A threonine on an exposed β-strand lies at the middle of this site on the ester cyclase from a Chloroflexota bacterium, with a largely polar helix to one side and further strands to the other. The binder is a nanobody. Every structure and binding effect described here comes from computation, and none has been measured.

Target sequence: MSAQANAALAHKIYQLFNENKLDAVLALATEDVEIILVPCGQTFHGREGFREFMESFKRAFPDILITDIIHQIATDDAVVNEFKASGAHTGPLMTPVIKLPPTGRTVGFTACEVWEIRDGKLAILRNYQDVAGILRQLGVSV

Starting nanobody: DVQLVESGGGLVQPGGSLRLSCAASESISGILALAWYRQGPGEQRELVAVITSGGRTRYADSVKGRFTISRDNAKNMVYLLMSNLRPEDTAVYYCNRHFGEPWGQGTQVTVSS

This is the structural model for those sequences.
């Protein structure tokens, strides 16, 4: 797949995520997709794992939006996306390392995702987030 | 970075209408979400309205049914149509593509009889 097509895939997936069209997102991933949430030491396997990854963010931040891709590097088989996201913490935030009931606070944060593309579909996604920044905005001492 | 410049503010009577404009220095067609914020005297800046690249919108409860956000990608413009204005809508209004900095100069809206 061309670098241009892979960059467009990233824009499409983020647009579909924002529109809560999760089945359409899963169709753009391989059946054996691997999602690695690096700050939490957590891996999600397959399309069902990918759904849980996305749903975990939407449970904590039901209004979450990826607002901008601020930097992107694409190759024929990979994409690196640096993006900004925001949302209100109105649901429980539950990860292996943080269990935080809703605070009602709004957060804005930057993330970087490294994608590997196979046969025009997302095969591996590694997610790096500014967790310290998120926690400070939610009122947690870091 | 895309520069966003707000305009269209002014003095308006309660119950009046006003359309704010946000002009982008570059194409906005690839920007996933654009928003209007406002900051009243002595207040924190608050999110007013959001529009995604797919056209999905969200509004603060205080403005639902009165304000409409729209985007025109061909003109690189974002708009906020404000109807049935109230004195509590008095604020500096800002357009931004993400939660954070930097902020532009904003445009002042004053609702006063």
């Amino acid at each position: 797949m061309s670098a241009q097509a892979n960059a467009a895939l990233a824009h499409k997936i983020y647009q579909l995520f924002n529109e809560n069209k999760l089945d359409a997102v899963l169709a753009l991933a391989t059946e054996d997709v691997e999602i690695i949430l690096v700050p939490c030491g957590q891996t999600f396997h397959g399309r069902e794992g990918f759904r849980e990854f996305m749903e975990s963010f939407k449970r904590a931040f039901p209004d979450i939006l990826i607002t901008d891709i601020i930097h992107q590097i694409a190759t024929d088989d990979a994409v690196v996306n640096e993006f900004k996201a925001s949302g209100a913490h109105t649901g429980p935030l539950m990860t292996p390392v943080i269990k935080l009931p809703p605070t009602g606070r709004t957060v804005g944060f930057t993330a970087c995702e490294v994608w590997e593309i196979r046969d025009g579909k997302l095969a591996i996604l590694r997610n790096y987030q500014d967790v310290a920044g998120i926690l400070r905005q939610l009122g947690v001492s870091v | 970075d895309v520069q966003l410049v707000e305009s269209g503010g002014g003095l308006v009577q309660p119950g009046g209408s006003l359309r704010l404009s946000c002009a982008a220095s570059e194409s906005i067609s690839g920007i996933l979400a654009l928003a209007w914020y406002r900051q009243g005297p002595g207040e924190q800046r608050e999110l007013v309205a959001v529009i995604t690249s797919g056209g999905r919108t969200r509004y603060a409860d205080s403005v639902k049914g009165r304000f409409t956000i729209s985007r025109d990608n061909a003109k690189n413009m974002v708009y906020l149509l404000m109807s049935n204005l109230r004195p509590e809508d008095t604020a500096v209004y800002y357009c931004n593509r993400h939660f954070g900095e930097p902020w532009g100069q904003g445009t002042q809206v004053t609702v006063s009889s």

Numbering runs sequentially along each chain, without an antibody scheme. At the start, Leu32 and Ala33 of CDR1 lie against that threonine, the target's Thr67. CDR2 reaches the target's Glu19 on the helix and Asp63 in a loop, while CDR3 meets Asp68 and the surface around Ser86.

The first design is L32K+F99G. The binder's Leu32 rests on the target's Ile66 and Thr67 and pairs with the Thr67 backbone, while Phe99 in CDR3 covers the target's Ser86 and Thr106. The pair is computed to be unfavorable, so the starting design stays. No reliable pose emerges. Both mutations give up hydrophobic packing, and either could be responsible.

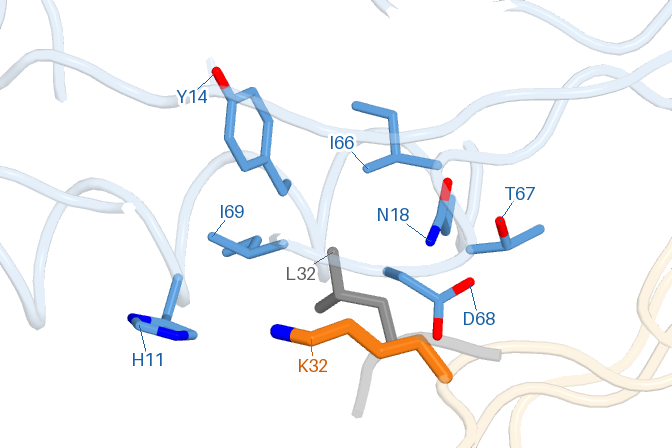
L32K is shown near the target's Ile66, Thr67 and Ile69, with the old side chain gray, the new one orange and target residues blue. Throughout, dashed lines are the polar contacts of just the one model drawn; some don't hold up in repeat predictions, and the text doesn't count them.

R56S+F99M changes Arg56 in CDR2, which only grazes the target's Asn18, Glu19 and Asn20, and the Phe99 ring over Ser86 and Thr106. This is a predicted gain and becomes the best design so far. Ser56 just brushes Glu19, Met99 keeps the ring's partners, and the binder's Val50 loses its contact with the target's Leu65. These contacts do not readily explain the gain, though a flexible methionine may fit its patch more easily.

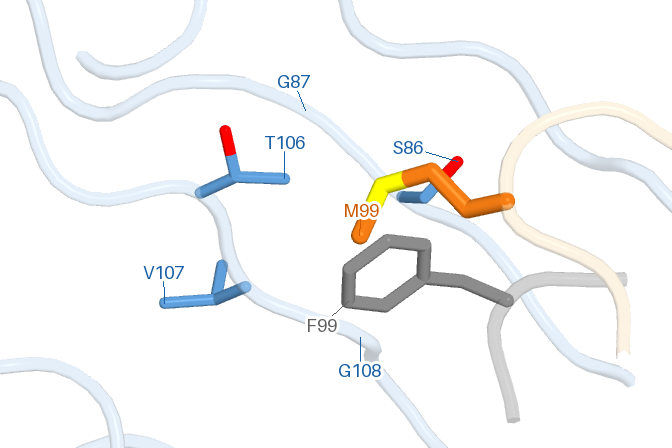
F99M is shown beside the target's Ser86, Gly87 and Thr106.

G54D+M99F puts an acid at Gly54 in CDR2, whose backbone hydrogen-bonds to the target's Glu19, and returns Met99, on Ser86 and Thr106, to phenylalanine. The design is predicted to bind much more weakly, has no dependable pose, and is dropped. Since the starting complex accommodates Phe99, I suspect the aspartate, which would bring a negative charge close to Glu19.

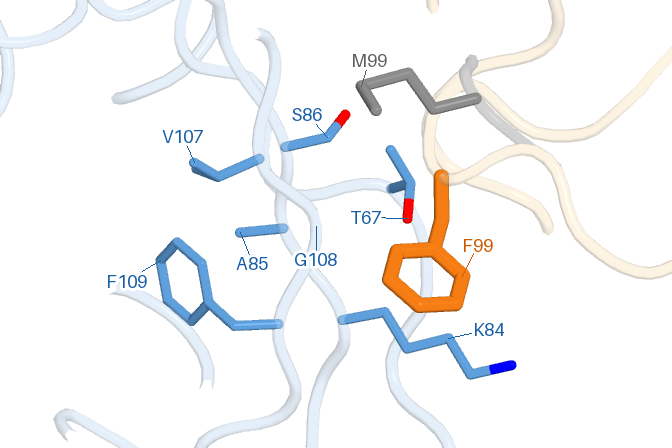
M99F is shown with the target's Thr67, Lys84, Ser86 and Val107.

In G54L+H98T, the same glycine beside Glu19 changes along with His98 of CDR3, which in the best design so far lies against the target's Leu65 and Thr67 and hydrogen-bonds to Ser86. A large predicted loss follows, and the binder cannot be placed with confidence. Leucine may crowd the helix, and threonine may be too short to replace the histidine's contacts.

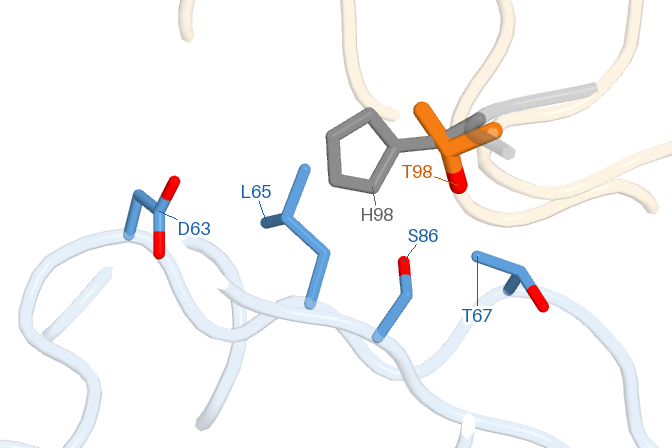
H98T is overlaid on the earlier design's pose, near the target's Leu65, Thr67 and Ser86.

L32N alters only the binder's Leu32, which sits on Ile66 and Thr67 of the target strand. It is computed to be strongly unfavorable, with no trustworthy pose. Asparagine is about the size of leucine and could make the same backbone hydrogen bond, so the nonpolar character of the side chain is probably what matters.

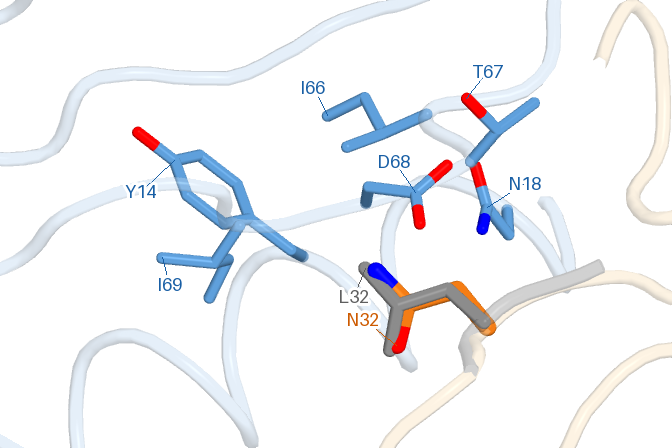
L32N is overlaid on the earlier design's pose, beside the target's Tyr14, Ile66 and Thr67.

G54Y places an aromatic ring where the binder's glycine backbone meets the target's Glu19. The predicted loss is large, and the model settles on no clear complex. Because this mutation stands alone, it points to position 54 itself, which probably lies too close to the helix for a bulky side chain.

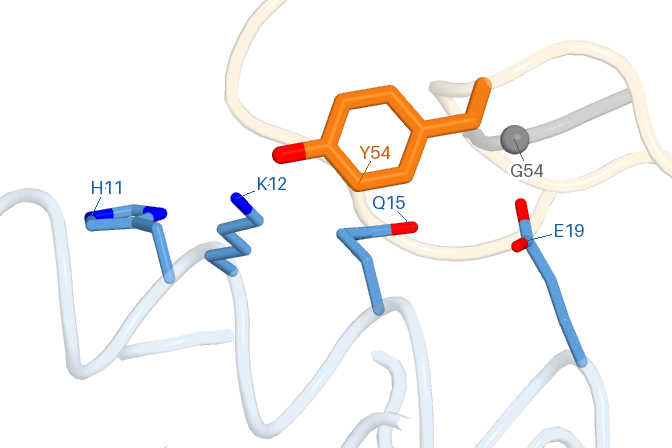
G54Y is shown with the target's His11, Gln15 and Glu19.

Nearby in CDR2, T52R replaces a threonine in light contact with the target's Asn18, Glu19 and Leu65. This design is predicted to bind far more weakly, and its pose is uncertain. Arginine might seem a natural partner for Glu19, but there may be no room for it between helix and strand. Light contact need not mean free space.

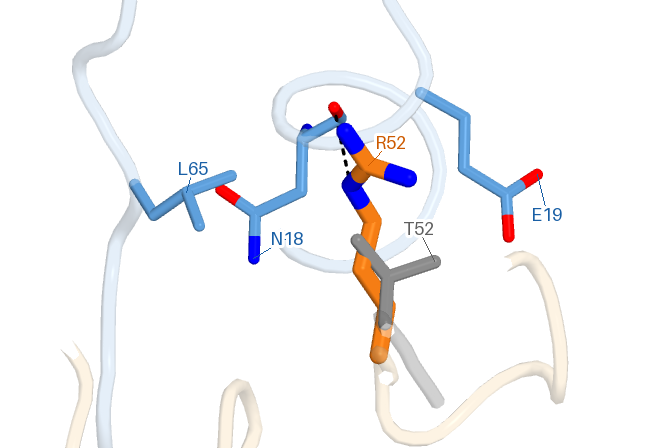
T52R is shown among the target's Asn18, Glu19 and Leu65.

S53D+G54A changes the binder's Ser53, which skims the target's Gln15 and Glu19, together with Gly54 and its backbone bond to Glu19. The combination is computed to be favorable, and both mutations are carried forward. Asp53 hydrogen-bonds to the target's His11, although it also sits near the like charge of Glu19. Ala54 trades the backbone bond for packing against Gln15 and Glu19, and the binder's His98 adds a backbone hydrogen bond with the target's Ser86. A methyl group apparently fits where larger groups may not, but the credit cannot be divided between the two mutations.

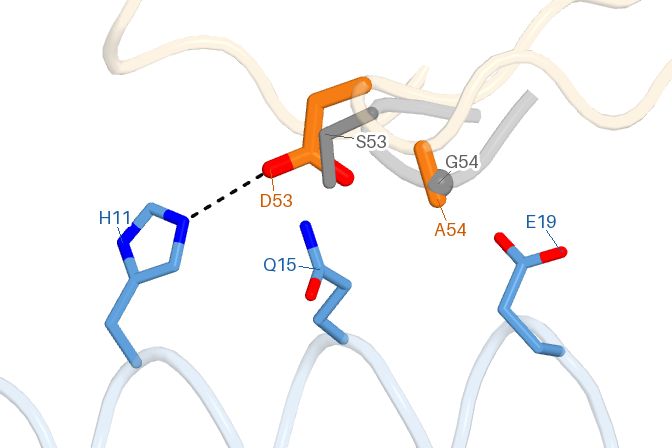
S53D and G54A are shown with the target's His11, Gln15 and Glu19.

G30N gives a side chain to a CDR1 glycine that hardly reaches the target's Thr67, Asp68 and Ile69. The result is a predicted gain, and this becomes the best design so far. Asn30 lies against Ile69 and forms a backbone-to-backbone hydrogen bond with it. The binder's Leu32 now touches Ile69 too, and Asp53 is no longer close to the target's Glu19. Replacing a flexible glycine may steady the loop in a shape that extends its pairing along the strand.

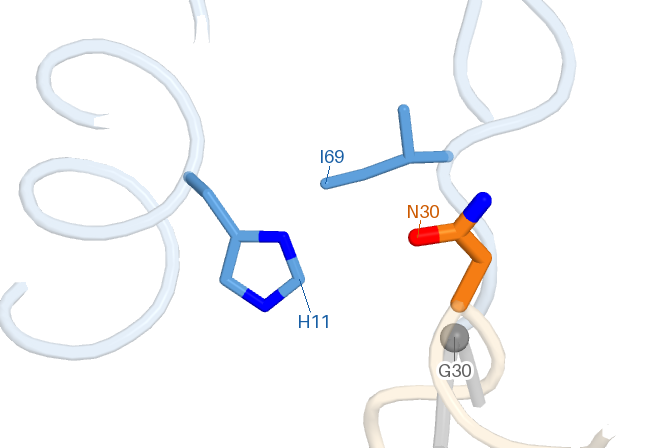
G30N is shown beside the target's His11 and Ile69.

T52H+M99Y replaces Thr52, which by now hydrogen-bonds to the target's Glu19, and Met99, which covers the target's Ser86, Gly87 and Thr106. It is computed to be very unfavorable and is set aside. Tyr99 keeps those partners, adds the target's Ala88 and Asp63, and hydrogen-bonds to the latter, which the binder's His98 also reaches. His52, however, presses against Asn18 and Glu19 without the threonine's hydrogen bond, and the binder's Asn30 and Ala54 lose their packing on Ile69 and Glu19, respectively. The extra CDR3 contacts seem to come at the cost of fit in the other loops.

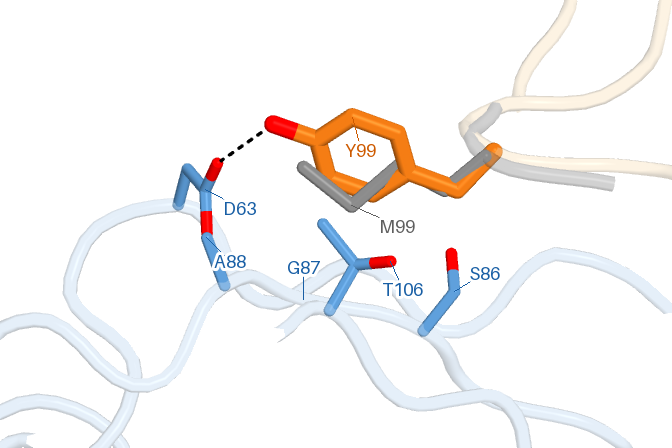
M99Y is shown with the target's Asp63, Ser86, Ala88 and Thr106.

S56A+R58F alters two CDR2 residues: Ser56, now hydrogen-bonded to the target's Glu19, and Arg58, at the fringe of the target's Asp63 and Leu65. Binding is predicted to be much weaker, and no convincing pose is found. Alanine lacks the hydroxyl for Glu19 and phenylalanine removes a positive charge near Asp63, so both may suit this acidic surface poorly.

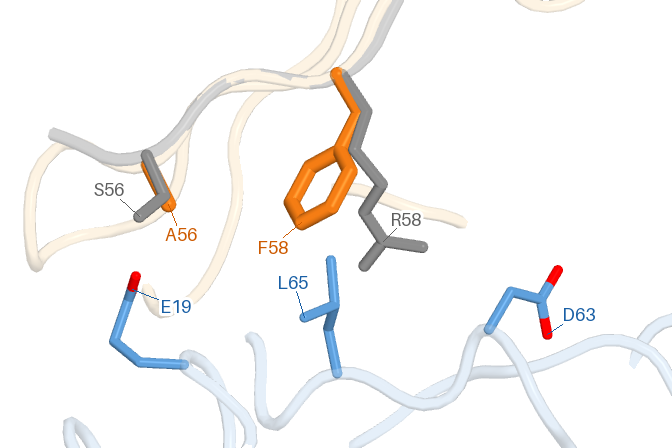
S56A and R58F are overlaid on the earlier design's pose, with the target's Glu19, Asp63 and Leu65.

A33R+S56N changes the binder's Ala33, tucked against the target's Leu65 and Thr67, and the serine that bonds to Glu19. The outcome is a large predicted loss, without a reliable structure. An arginine probably cannot fit the space of that methyl group, though Asn56 may also disturb the bond to the helix.

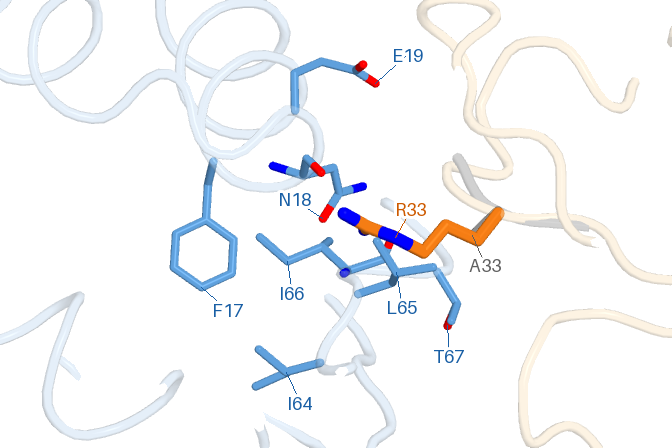
A33R is overlaid on the earlier design's pose, near the target's Asn18, Leu65 and Thr67.

A33L enlarges the same alanine over Leu65 and Thr67 while keeping it nonpolar. This is computed to be strongly unfavorable, and the binder's placement is unresolved. Size is the likely trouble, since a larger side chain could hold CDR1 away from the strand with which it pairs.

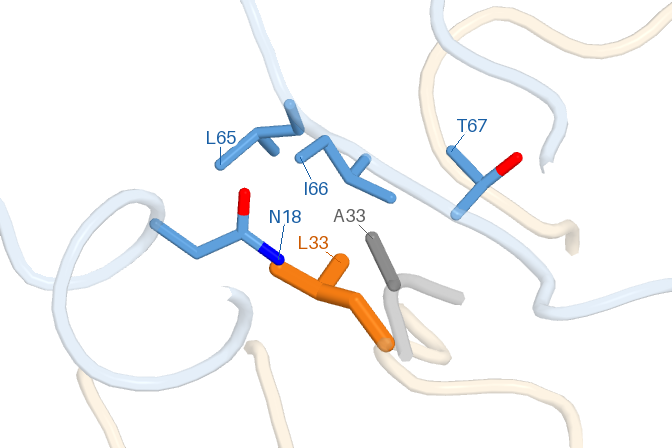
A33L is shown beside the target's Asn18, Leu65, Ile66 and Thr67.

L32Y+D53S replaces Leu32, now nestled among the target's Tyr14, Ile66, Thr67 and Ile69, and Asp53, which hydrogen-bonds to the target's His11 and Gln15. The design is predicted to bind far more weakly and gives no clear pose. Tyrosine may be too large for the leucine's niche, while serine may fall short of the aspartate's partners.

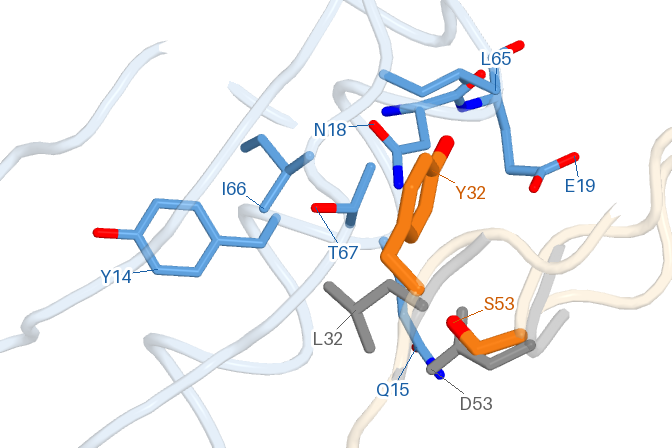
L32Y and D53S are overlaid on the earlier design's pose, with the target's Tyr14, Gln15, Ile66 and Thr67.

I31S+A33L combines a change at the binder's Ile31, only marginally in contact with the target's Thr67 and Asp68, with leucine in place of Ala33 on Leu65 and Thr67. Again the predicted loss is large and the pose uncertain. A33L does much the same alone, so little can be concluded about position 31.

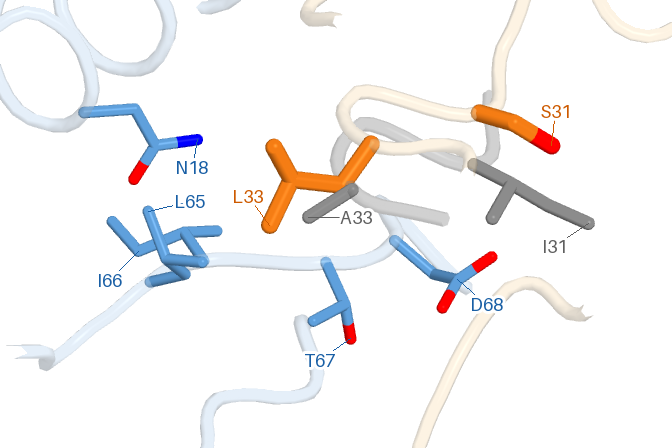
I31S and A33L are shown near the target's Leu65, Thr67 and Asp68.

L32G+R97Q removes the Leu32 side chain from its niche by Ile66 and Ile69 and neutralizes Arg97 in CDR3, which forms a salt bridge with the target's Asp68. Together they are computed to be very unfavorable, with no credible complex. Lost nonpolar packing and lost charge pairing are both plausible causes, and this design does not separate them.

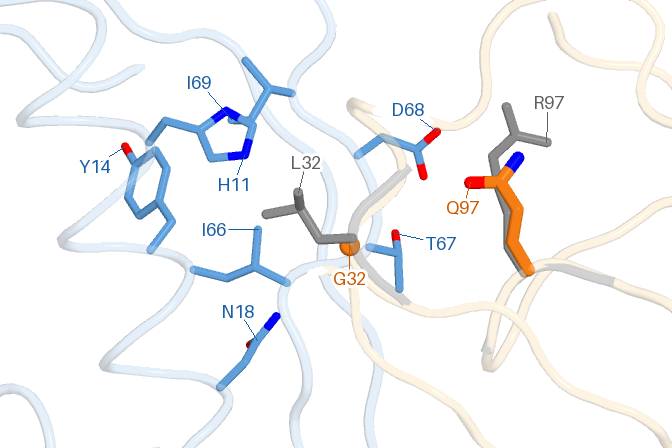
L32G and R97Q are overlaid on the earlier design's pose, with the target's Tyr14, Ile66, Asp68 and Ile69.

H98Y exchanges the CDR3 histidine, which touches the target's Leu65 and hydrogen-bonds to Ser86, for a longer aromatic residue. The design is predicted to bind more tightly, and the mutation is kept. Tyr98 gives up the hydrogen bonds to Ser86 but lies across Leu65, Thr67 and Ser86, and bonds to both the backbone and the side chain of the target's Asp63. Its ring probably covers the strand surface better while carrying a hydroxyl out to the loop.

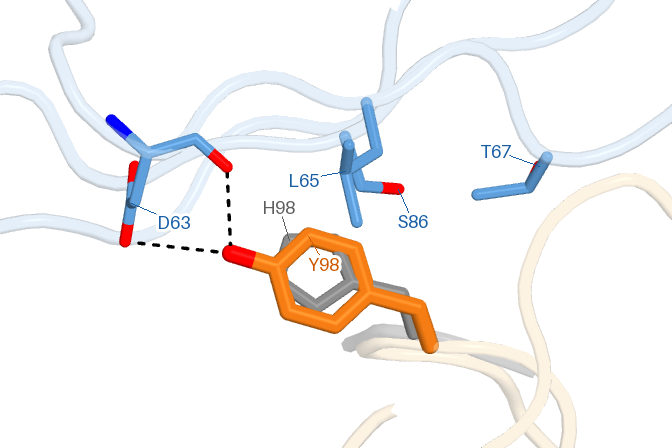
H98Y is shown with the target's Asp63, Leu65, Thr67 and Ser86.

That design, G30N+S53D+G54A+R56S+H98Y+F99M, is the best overall, with a large predicted gain over the start and a confidently modelled interface.

Final nanobody: DVQLVESGGGLVQPGGSLRLSCAASESISNILALAWYRQGPGEQRELVAVITDAGSTRYADSVKGRFTISRDNAKNMVYLLMSNLRPEDTAVYYCNRYMGEPWGQGTQVTVSS

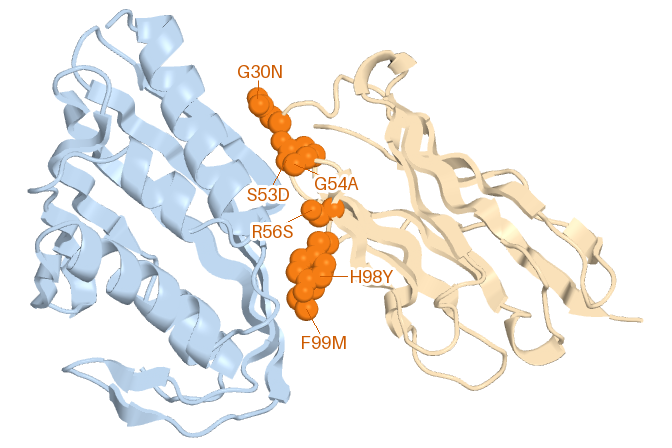
The whole final complex is shown with the target pale blue, the binder pale orange and the side chains that differ from the start as orange spheres.

The predictions favor a binder that pairs its CDR1 backbone with the target's Thr67 and Ile69, using asparagine at position 30, leucine at 32 and a small alanine at 33. Against the helix they favor short CDR2 side chains: hydroxyls at 52 and 56 for the target's Glu19, and aspartate at 53 for His11 and Gln15, with alanine beside it at 54. The binder's Arg97 and Arg58 meet the target's Asp68 and Asp63, although neither is tested alone. In CDR3, the preferred design has tyrosine at 98 spanning strand and loop, and methionine at 99 over the target's Ser86 and Thr106. The predictions argue against bulky residues at 33, 52 and 54, against replacing Leu32 with a polar residue, and, less certainly, against stripping away the polar partners of the target's acidic side chains.